Sequence edits in a minibinder against a viral metagenome tail protein

Target, a tail protein from a viral metagenome: MGATIEGLDGGKANVSDDRLHVVNETAFERAVREGNAYAWSWSYDAAALNTALAVKNDSTTKTLVIEKVVVSSDAAGEWQLHSCNVCTTGTGITGTNLNRSSNNVAPASAYENETGNTLASGKLFIEFAVEADKTVVFDNLGIRLGYGQSIGLDTIAASSTLTDGAIIGYFE

Starting minibinder, 77 residues: SPPKDGRKLSAEEKAAVVAAALRRMIERRKTGANPVSEDELRYAQRVVKAHNAVPDGELSAARKRRLQELLDELLNQ

Here is the predicted structure of the unmutated complex.
Amino acid sequence: MGATIEGLDGGKANVSDDRLHVVNETAFERAVREGNAYAWSWSYDAAALNTALAVKNDSTTKTLVIEKVVVSSDAAGEWQLHSCNVCTTGTGITGTNLNRSSNNVAPASAYENETGNTLASGKLFIEFAVEADKTVVFDNLGIRLGYGQSIGLDTIAASSTLTDGAIIGYFE
Amino acid sequence: SPPKDGRKLSAEEKAAVVAAALRRMIERRKTGANPVSEDELRYAQRVVKAHNAVPDGELSAARKRRLQELLDELLNQ
């Protein structure tokens, strides 16, 4: 005789043959499934002091949780993930919904080459080195942005000719 | 969307972007709008230092001198 156990967040476990069967879903995985997860990316040679990619939470009701950051460069150099004071200029981009069946649009403003924020006067989250022709990935970050708060990626390096990357997050 | 060639910048073009950013920081300090933090000043110094280390064949001595002049002006606000 089987049974189902349901958690407070809607997670379900099945009991059959005297065994508990569980299926685990992270908050990020659920957000992807529900159409609430997005990627913002850039693919251009980022110059120092301008923010390569900046993302701001425009939702008054949901928190933007930053899950992953990806950075690749053809030159060795140091990069910063930091908060931003402004996120209003540069080349506007639209986040890509990670669930292709969803019509949701990210409640966020995002920019390549953001010029109003030459380096955060706010908080540095991570300063890190990127080796030439290598990719750095930060996963499971859990950085939380409330309404009007923003995050950016910046390089200190002078010598790249190609940089790429992404910020990936979800709204809960 | 279709791929682009990536917006490739020469060392001279990158230095021009840095110079423009330094000028914006100078203006922010002069006017008091969006104040320039101590952290921003420290990172501007690191960025100029990195550009001064670029070989002269890639970034001219004149451009390097101009970046240093802008940094000195920024720090003296």
């Amino acid at each position: 005789m089987g049974a189902t156990i349901e958690g407070l967040d809607g997670g379900k476990a099945n009991v059959s043959d005297d065994r508990l069967h569980v299926v685990n879903e992270t908050a990020f995985e659920r957000a992807v499934r529900e159409g609430n997860a997005y990627a913002w990316s850039w693919s251009y040679d980022a110059a120092a002091l301008n923010t390569a990619l900046a993302v701001k939470n425009d939702s008054t009701t949901k928190t933007l949780v930053i899950e992953k950051v990806v950075v690749s460069s053809d030159a060795a150099g140091e990069w910063q993930l930091h908060s931003c004071n402004v996120c209003t200029t540069g080349t506007g981009i639209t986040g890509t919904n990670l669930n292709r069946s969803s019509n949701n649009v990210a409640p966020a403003s995002a920019y390549e080459n953001e010029t109003g924020n030459t380096l955060a006067s706010g908080k540095l989250f991570i300063e890190f080195a990127v080796e030439a022709d290598k990719t750095v990935v930060f996963d499971n970050l859990g950085i939380r942005l409330g309404y009007g708060q923003s995050i950016g990626l910046d390089t200190i390096a002078a010598s790249s000719t190609l940089t790429d990357g992404a910020i990936i997050g979800y709204f809960e | 969307s279709p791929p682009k060639d990536g917006r490739k910048l020469s060392a001279e073009e990158k230095a021009a972007v840095v110079a423009a950013a330094l000028r914006r920081m100078i203006e922010r300090r002069k006017t008091g709008a969006n104040p320039v933090s101590e952290d921003e000043l420290r990172y501007a110094q690191r960025v100029v230092k990195a550009h001064n280390a670029v070989p002269d064949g890639e970034l001219s001595a004149a451009r390097k001198r101009r970046l240093q002049e802008l940094l000195d002006e920024l720090l003296n606000q």

The site consists mostly of target loops: Asp45 to Asn50, Thr115 to Leu124 and Ile156 to Thr161. These present several alanines and the larger hydrophobic residues Leu49, Leu119 and Ile156, while adjoining target strands supply the acidic Glu78, Glu127 and Asp154. The starting binder meets this surface with two helices and an N-terminal loop.

All structures and binding effects described here are inferred by computation, and none is measured. Below, target residues are labelled as such, and all others belong to the binder.

(1) Due to p.Arg7Gln/p.Lys8Gly, the predicted interaction is reinforced relative to the starting design. Arg7, in the N-terminal loop, lies against target Tyr44 and forms a backbone hydrogen bond with target Asp45 and a salt bridge with target Glu112. Gln7 gives these up, and position 8 only grazes the target before and after. Elsewhere, Glu40 gains contact with target Thr118, but the contacts do not readily explain the improvement. This design becomes the running best.

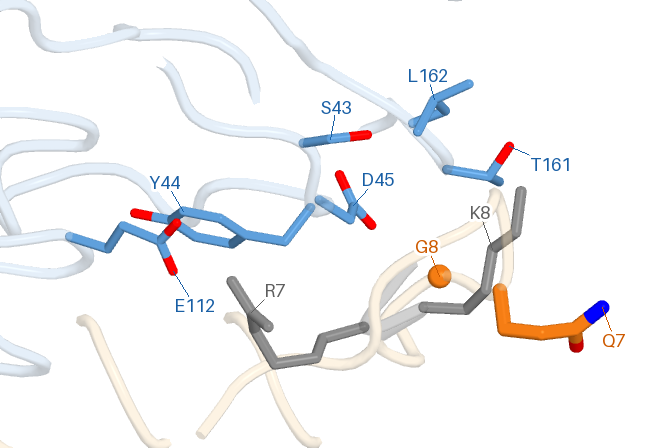
The p.Arg7Gln/p.Lys8Gly edits near target Tyr44, Asp45, Glu112 and Thr161, with old side chains in gray, new ones in orange and target residues in blue. Only one of the repeated predictions is pictured each time, with dashes for its possible hydrogen bonds; a bond that most other predictions lack is treated as absent in the text.

(2) Against the running best, p.Val17Ile/p.Ala21Gly likely wins on binding by a wide margin. In helix 1, Ile17 retains the valine's contacts with target Ala47 and Asn50, while Gly21 nearly loses the alanine's contact with target Leu49. Val18 replaces Leu22 against that leucine, and Glu40 leaves target Thr118 to meet target Ala120 and hydrogen-bond to its backbone. More bulk at 17 and less at 21 may let the helix seat better, although neither edit is tested alone. Both are carried forward in the new running best.

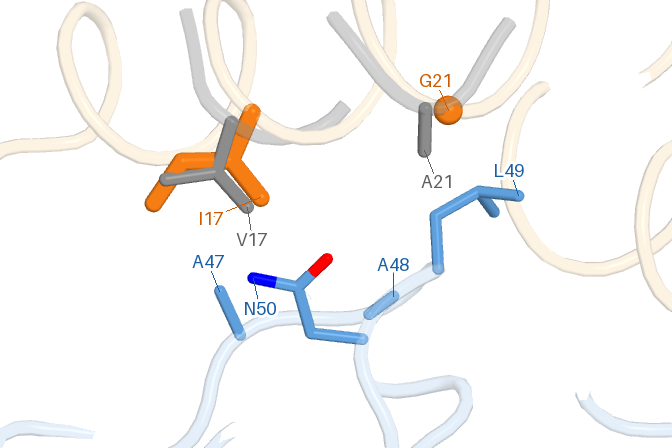
The p.Val17Ile/p.Ala21Gly edits beside target Ala47, Ala48, Leu49 and Asn50.

(3) The next design carries p.Asn52Ala/p.Asp56Glu, and predicted affinity for the target is roughly maintained. Neither position 52 in helix 2 nor loop position 56 makes lasting contact with the target before or after, which probably explains the tolerance. The edits are not kept.

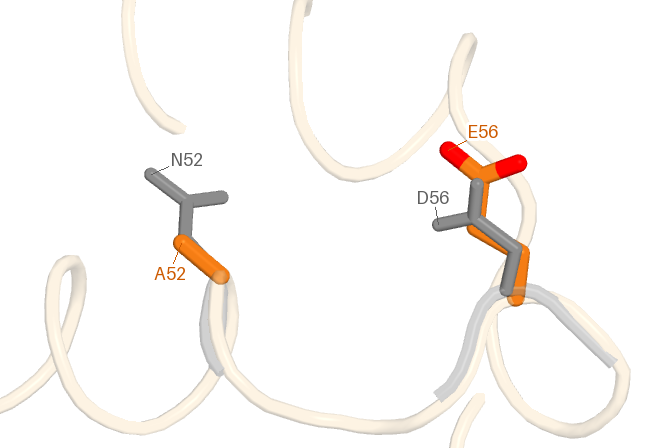
The p.Asn52Ala/p.Asp56Glu edits, with no target residue near enough to be drawn.

(4) With p.Lys14Glu/p.Tyr43Asp, the modelled hold of the binder on the target loosens greatly, and the binder shifts position. In helix 1, the salt bridge from Lys14 to target Asp45 gives way to two negative charges close together. In helix 2, Tyr43 hydrogen-bonds to the backbone of target Leu49 and Thr155 and nestles among target Leu49, Gln80, Leu119, Asp154 and Ile156, whereas Asp43 reaches only target Leu119. Repulsion and lost aromatic packing may both contribute.

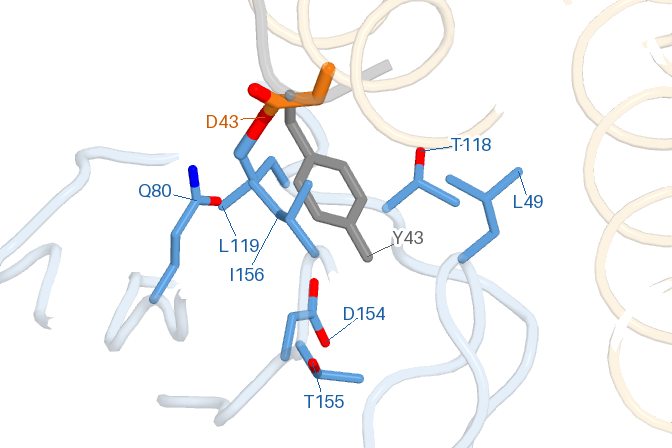
The p.Tyr43Asp edit among target Leu49, Gln80, Leu119, Asp154, Thr155 and Ile156.

(5) Due to p.Glu40Leu/p.Tyr43Trp, the predicted interaction is severely undermined. The binder cannot be placed reliably, so the new contacts of these helix 2 positions are unknown. Leucine cannot reproduce the side-chain hydrogen bond from Glu40 to the backbone of target Ala120, and tryptophan lacks the tyrosine hydroxyl and may be too large for its niche.

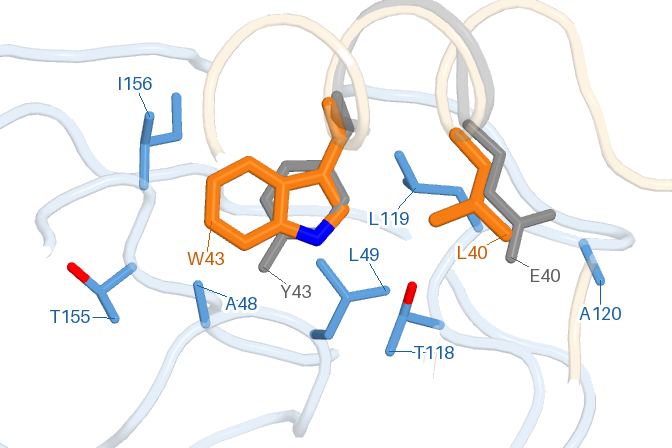
The p.Glu40Leu/p.Tyr43Trp design superposed on the earlier design's pose, near target Leu49, Leu119, Ala120 and Ile156.

(6) Against the running best, p.Gly8Lys/p.Ile17Ala likely loses heavily on binding. Lys8 gains a salt bridge from the loop to target Asp74 and lies along target Ser160 to Leu162. Ala17, however, only brushes target Ala47 and no longer reaches target Asn50. Lys14 changes hydrogen-bond partners, and Tyr43 loses its bond to target Leu49. The new loop contacts apparently fail to offset poorer packing by helix 1.

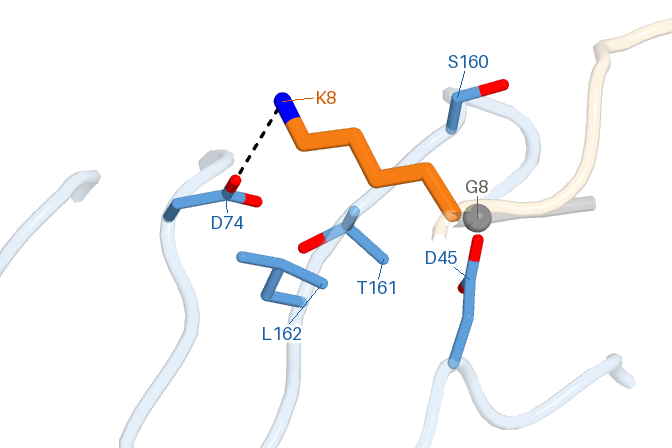
The p.Gly8Lys edit near target Asp45, Asp74, Ser160, Thr161 and Leu162.

(7) For p.Lys14Tyr/p.Ile17Tyr, predicted affinity for the target is greatly worsened, and no dependable bound arrangement emerges. Tyr14 lacks the charge that pairs with target Asp45, and two aromatic rings may crowd the face of helix 1 where Lys14 and Ile17 meet the target loops.

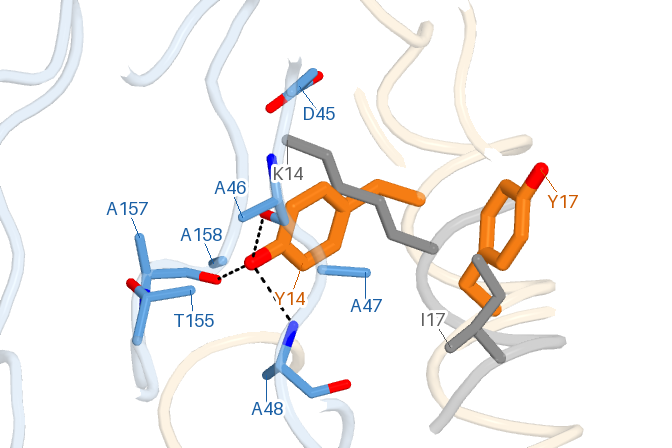
The p.Lys14Tyr/p.Ile17Tyr edits with target Asp45, Ala47, Ala48 and Ala158.

(8) With p.Gly8Thr/p.Val47Ala, the binder's hold on the target is expected to loosen. Thr8 hydrogen-bonds to the backbone of target Thr161, and neighbouring Gly6 and Gln7 gain backbone bonds to target Ser43 and Asp45. In helix 2, Ala47 scarcely reaches target Ala48, Leu49 and Ile156, against which the valine sits. Underfilling this hydrophobic patch plausibly costs more than the loop gains.

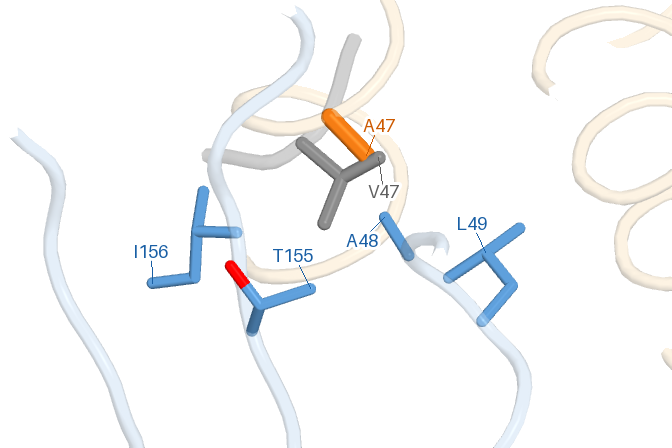
The p.Val47Ala edit facing target Ala48, Leu49, Thr155 and Ile156.

(9) Due to p.Gly21Ala/p.Asp39Lys, the computed interaction is strongly undermined. Ala21 and Leu22 again rest on target Leu49, Val18 leaves it, and Glu40 loses its hydrogen bond to target Ala120, undoing much of the rearrangement in design 2. In helix 2, Lys39 bonds to the backbone of target Gly122, whereas Asp39 only skims target Leu119 and Leu124. The restored methyl group may unseat helix 1, though the charge reversal could also matter.

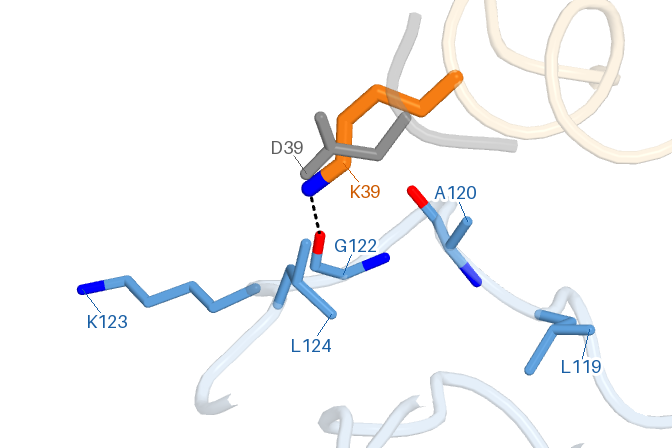
The p.Asp39Lys edit near target Leu119, Gly122, Lys123 and Leu124.

(10) Against the running best, p.Ile17Tyr/p.Glu40Trp likely loses on binding by a large margin. Tyr17 keeps contact with target Ala47 but not target Asn50. Trp40 spreads over target Leu49, Leu119 and Ala120 without the glutamate's hydrogen bond, although Ser37 gains a backbone bond to target Ala120. Leu22 also returns to target Leu49, suggesting that the large rings alter the fit even as they add contact.

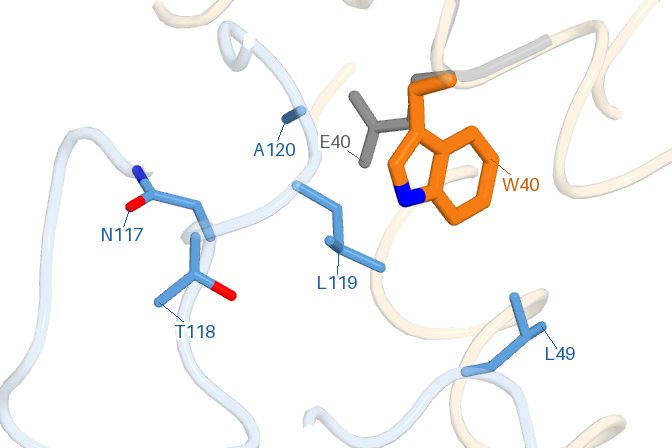
The p.Glu40Trp edit beside target Leu49, Leu119 and Ala120.

(11) For p.Gly21Ala/p.His51Phe, computed affinity for the target is much worsened. Phe51 in helix 2 meets target Ala158 just as histidine does. Ala21 and Leu22 come back against target Leu49, and Tyr43 loses its hydrogen bond to that residue's backbone. Crowding at position 21 is again plausible, but a cost from phenylalanine cannot be excluded.

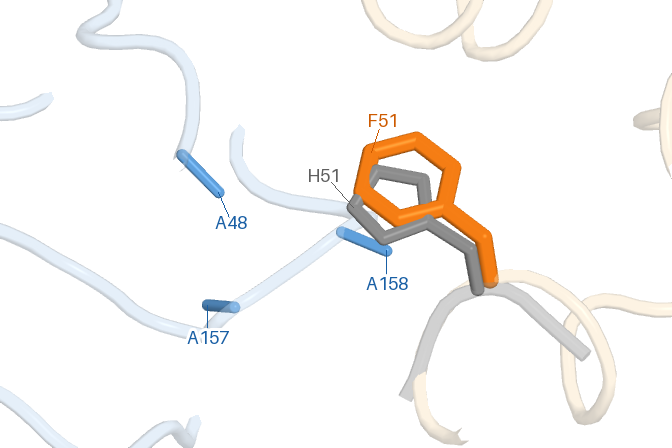
The p.His51Phe edit near target Ala48, Ala157 and Ala158.

(12) With p.Gly21Ala/p.Arg24Asn, the predicted hold on the target loosens sharply. Arg24 extends from helix 1 to hydrogen-bond with target Asn50 and the backbone of target Thr115, whereas the shorter Asn24 merely grazes target Gly116 and Asn117. Contacts around target Leu49 revert as in design 9, and Glu40 parts from target Ala120. New hydrogen bonds from Asn34 to target Asn117 and from Tyr43 to target Asp154 apparently do not compensate.

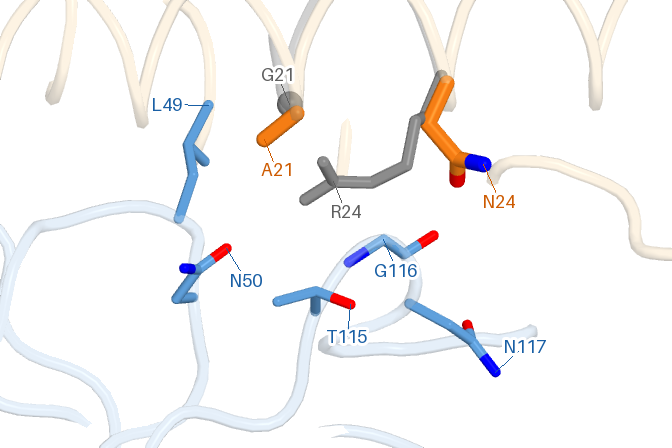
The p.Gly21Ala/p.Arg24Asn edits with target Leu49, Asn50, Thr115, Gly116 and Asn117.

(13) Due to p.Leu9Ile/p.Val47Leu, the modelled interaction is severely undermined, leaving the binder's placement uncertain. In the running best, the Leu9 backbone bonds to target Asp45, and Val47 fits against target Ala48, Leu49 and Ile156. Both edits preserve hydrophobicity, so altered branching or length at either position is a possible cause.

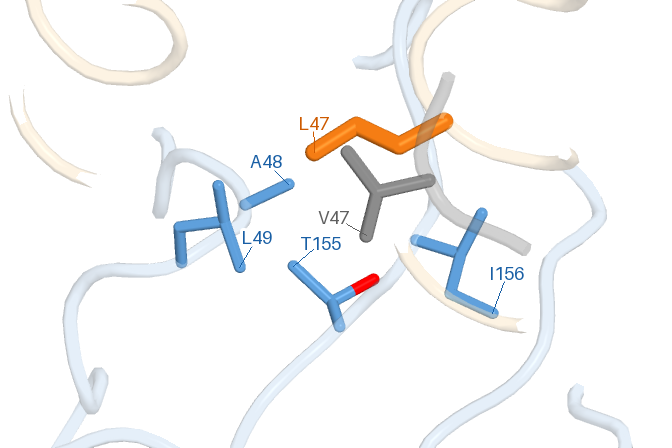
The p.Val47Leu edit with target Ala48, Leu49, Thr155 and Ile156.

(14) Against the running best, p.Ala16Glu/p.Asn34Asp likely ties on binding. Position 16 in helix 1 stays clear of the interface. Loop residue 34 gives up its contact with target Asn117, while Glu40 trades packing against target Ala120 for contact with target Thr118 and a bond to the backbone of target Leu119. These changes appear to balance, and the running best stands.

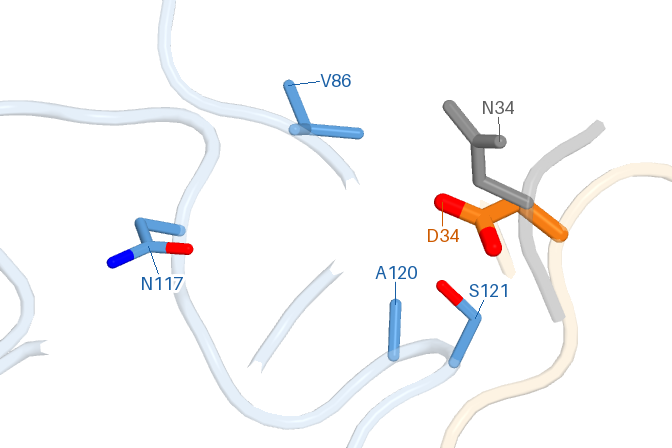
The p.Asn34Asp edit near target Val86, Asn117, Ala120 and Ser121.

(15) The next design carries p.Gly8Lys/p.Leu9Arg, and expected affinity for the target is worsened. In the N-terminal loop, Lys8 pairs with target Asp74, and Arg9 keeps the backbone bond to target Asp45 while adding a bond to that residue's backbone. Lys14, however, loses its bond to the side chain of target Ser160. That loss, or the loss of glycine's flexibility, may outweigh the gains, but the contacts give no clear answer.

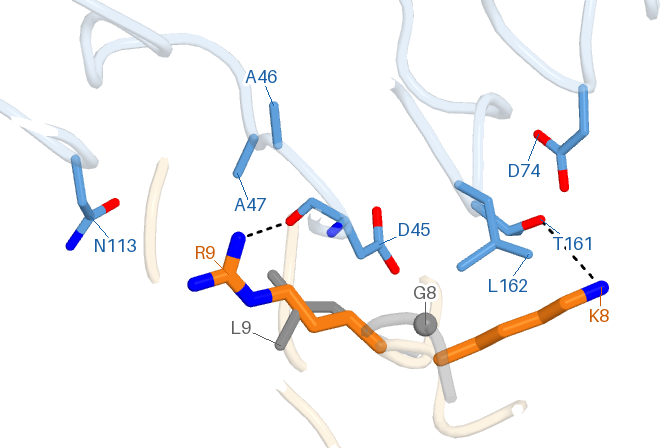
The p.Gly8Lys/p.Leu9Arg edits near target Asp45, Asp74, Thr161 and Leu162.

(16) With p.Leu22Ala/p.Asp39Ala, the computed hold on the target loosens greatly, and no reliable complex is obtained. In the running best, Leu22 only brushes target Leu49, and Asp39 is similarly marginal at target Leu119 and Leu124, so direct contacts do not account for the result. One or both may instead support the arrangement of the two helices.

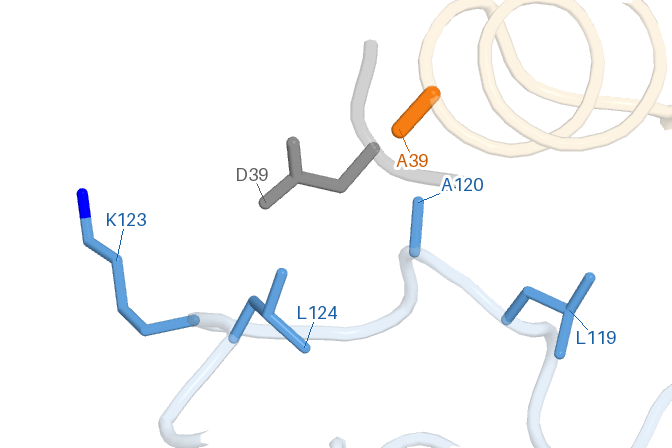
The p.Asp39Ala edit with target Leu119, Ala120, Lys123 and Leu124.

(17) Due to p.Arg28Asp/p.Asp39Glu, the predicted interaction is strongly undermined. Arg28 in helix 1 lies against target Asn117 and Ala120, whereas Asp28 makes no lasting contact, and Glu39 remains peripheral. Arg24 also loses its bond to target Asn50 and its packing against target Thr115, perhaps because an acid one helical turn away draws it aside.

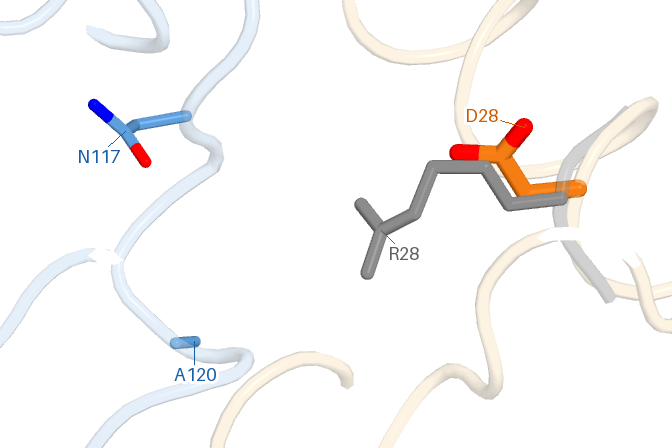
The p.Arg28Asp edit near target Asn117 and Ala120.

The overall best is design 2, which carries p.Arg7Gln/p.Lys8Gly/p.Val17Ile/p.Ala21Gly. Its interface is modelled with confidence, and it is predicted to bind far better than the starting design.

Final sequence: SPPKDGQGLSAEEKAAIVAAGLRRMIERRKTGANPVSEDELRYAQRVVKAHNAVPDGELSAARKRRLQELLDELLNQ

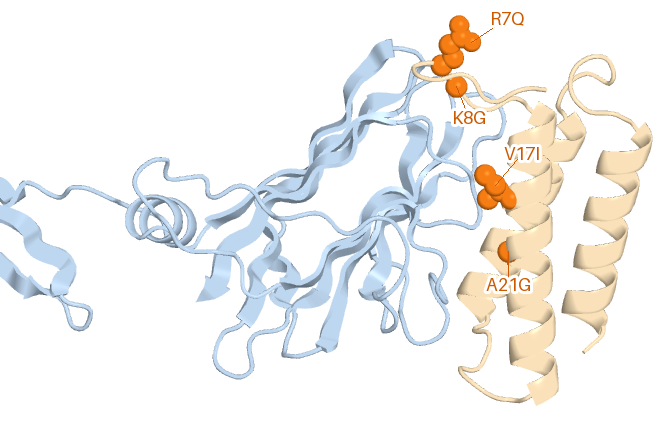
The whole final complex, with the target in pale blue, the binder in pale orange and side chains that differ from the start as orange spheres.

The predictions favor a close hydrophobic fit around target Ala47 to Leu49 and Ile156, bordered by polar contacts. Because edits come in pairs, preferences at single positions remain inferences. The favored core has medium aliphatic side chains at Ile17, Val18 and Val47, glycine at 21, and Tyr43 for both aromatic packing and hydrogen bonds to the target backbone. Around it, Lys14 offers a positive charge to target Asp45, the long Arg24 and Arg28 reach target Asn50 and Asn117, and Glu40 bonds to target Ala120. His51 rests on target Ala158, and Arg46, which is never edited, pairs with target Glu78 and Glu127. In the loop, the predictions favor Gln7 with Gly8, and designs with extra contacts there do no better. They disfavor designs with alanine at 21 or 22, alanine or tyrosine at 17, alanine or leucine at 47, hydrophobic replacements at 40, substitution of Tyr43, or loss of the basic side chains at 14, 24 and 28.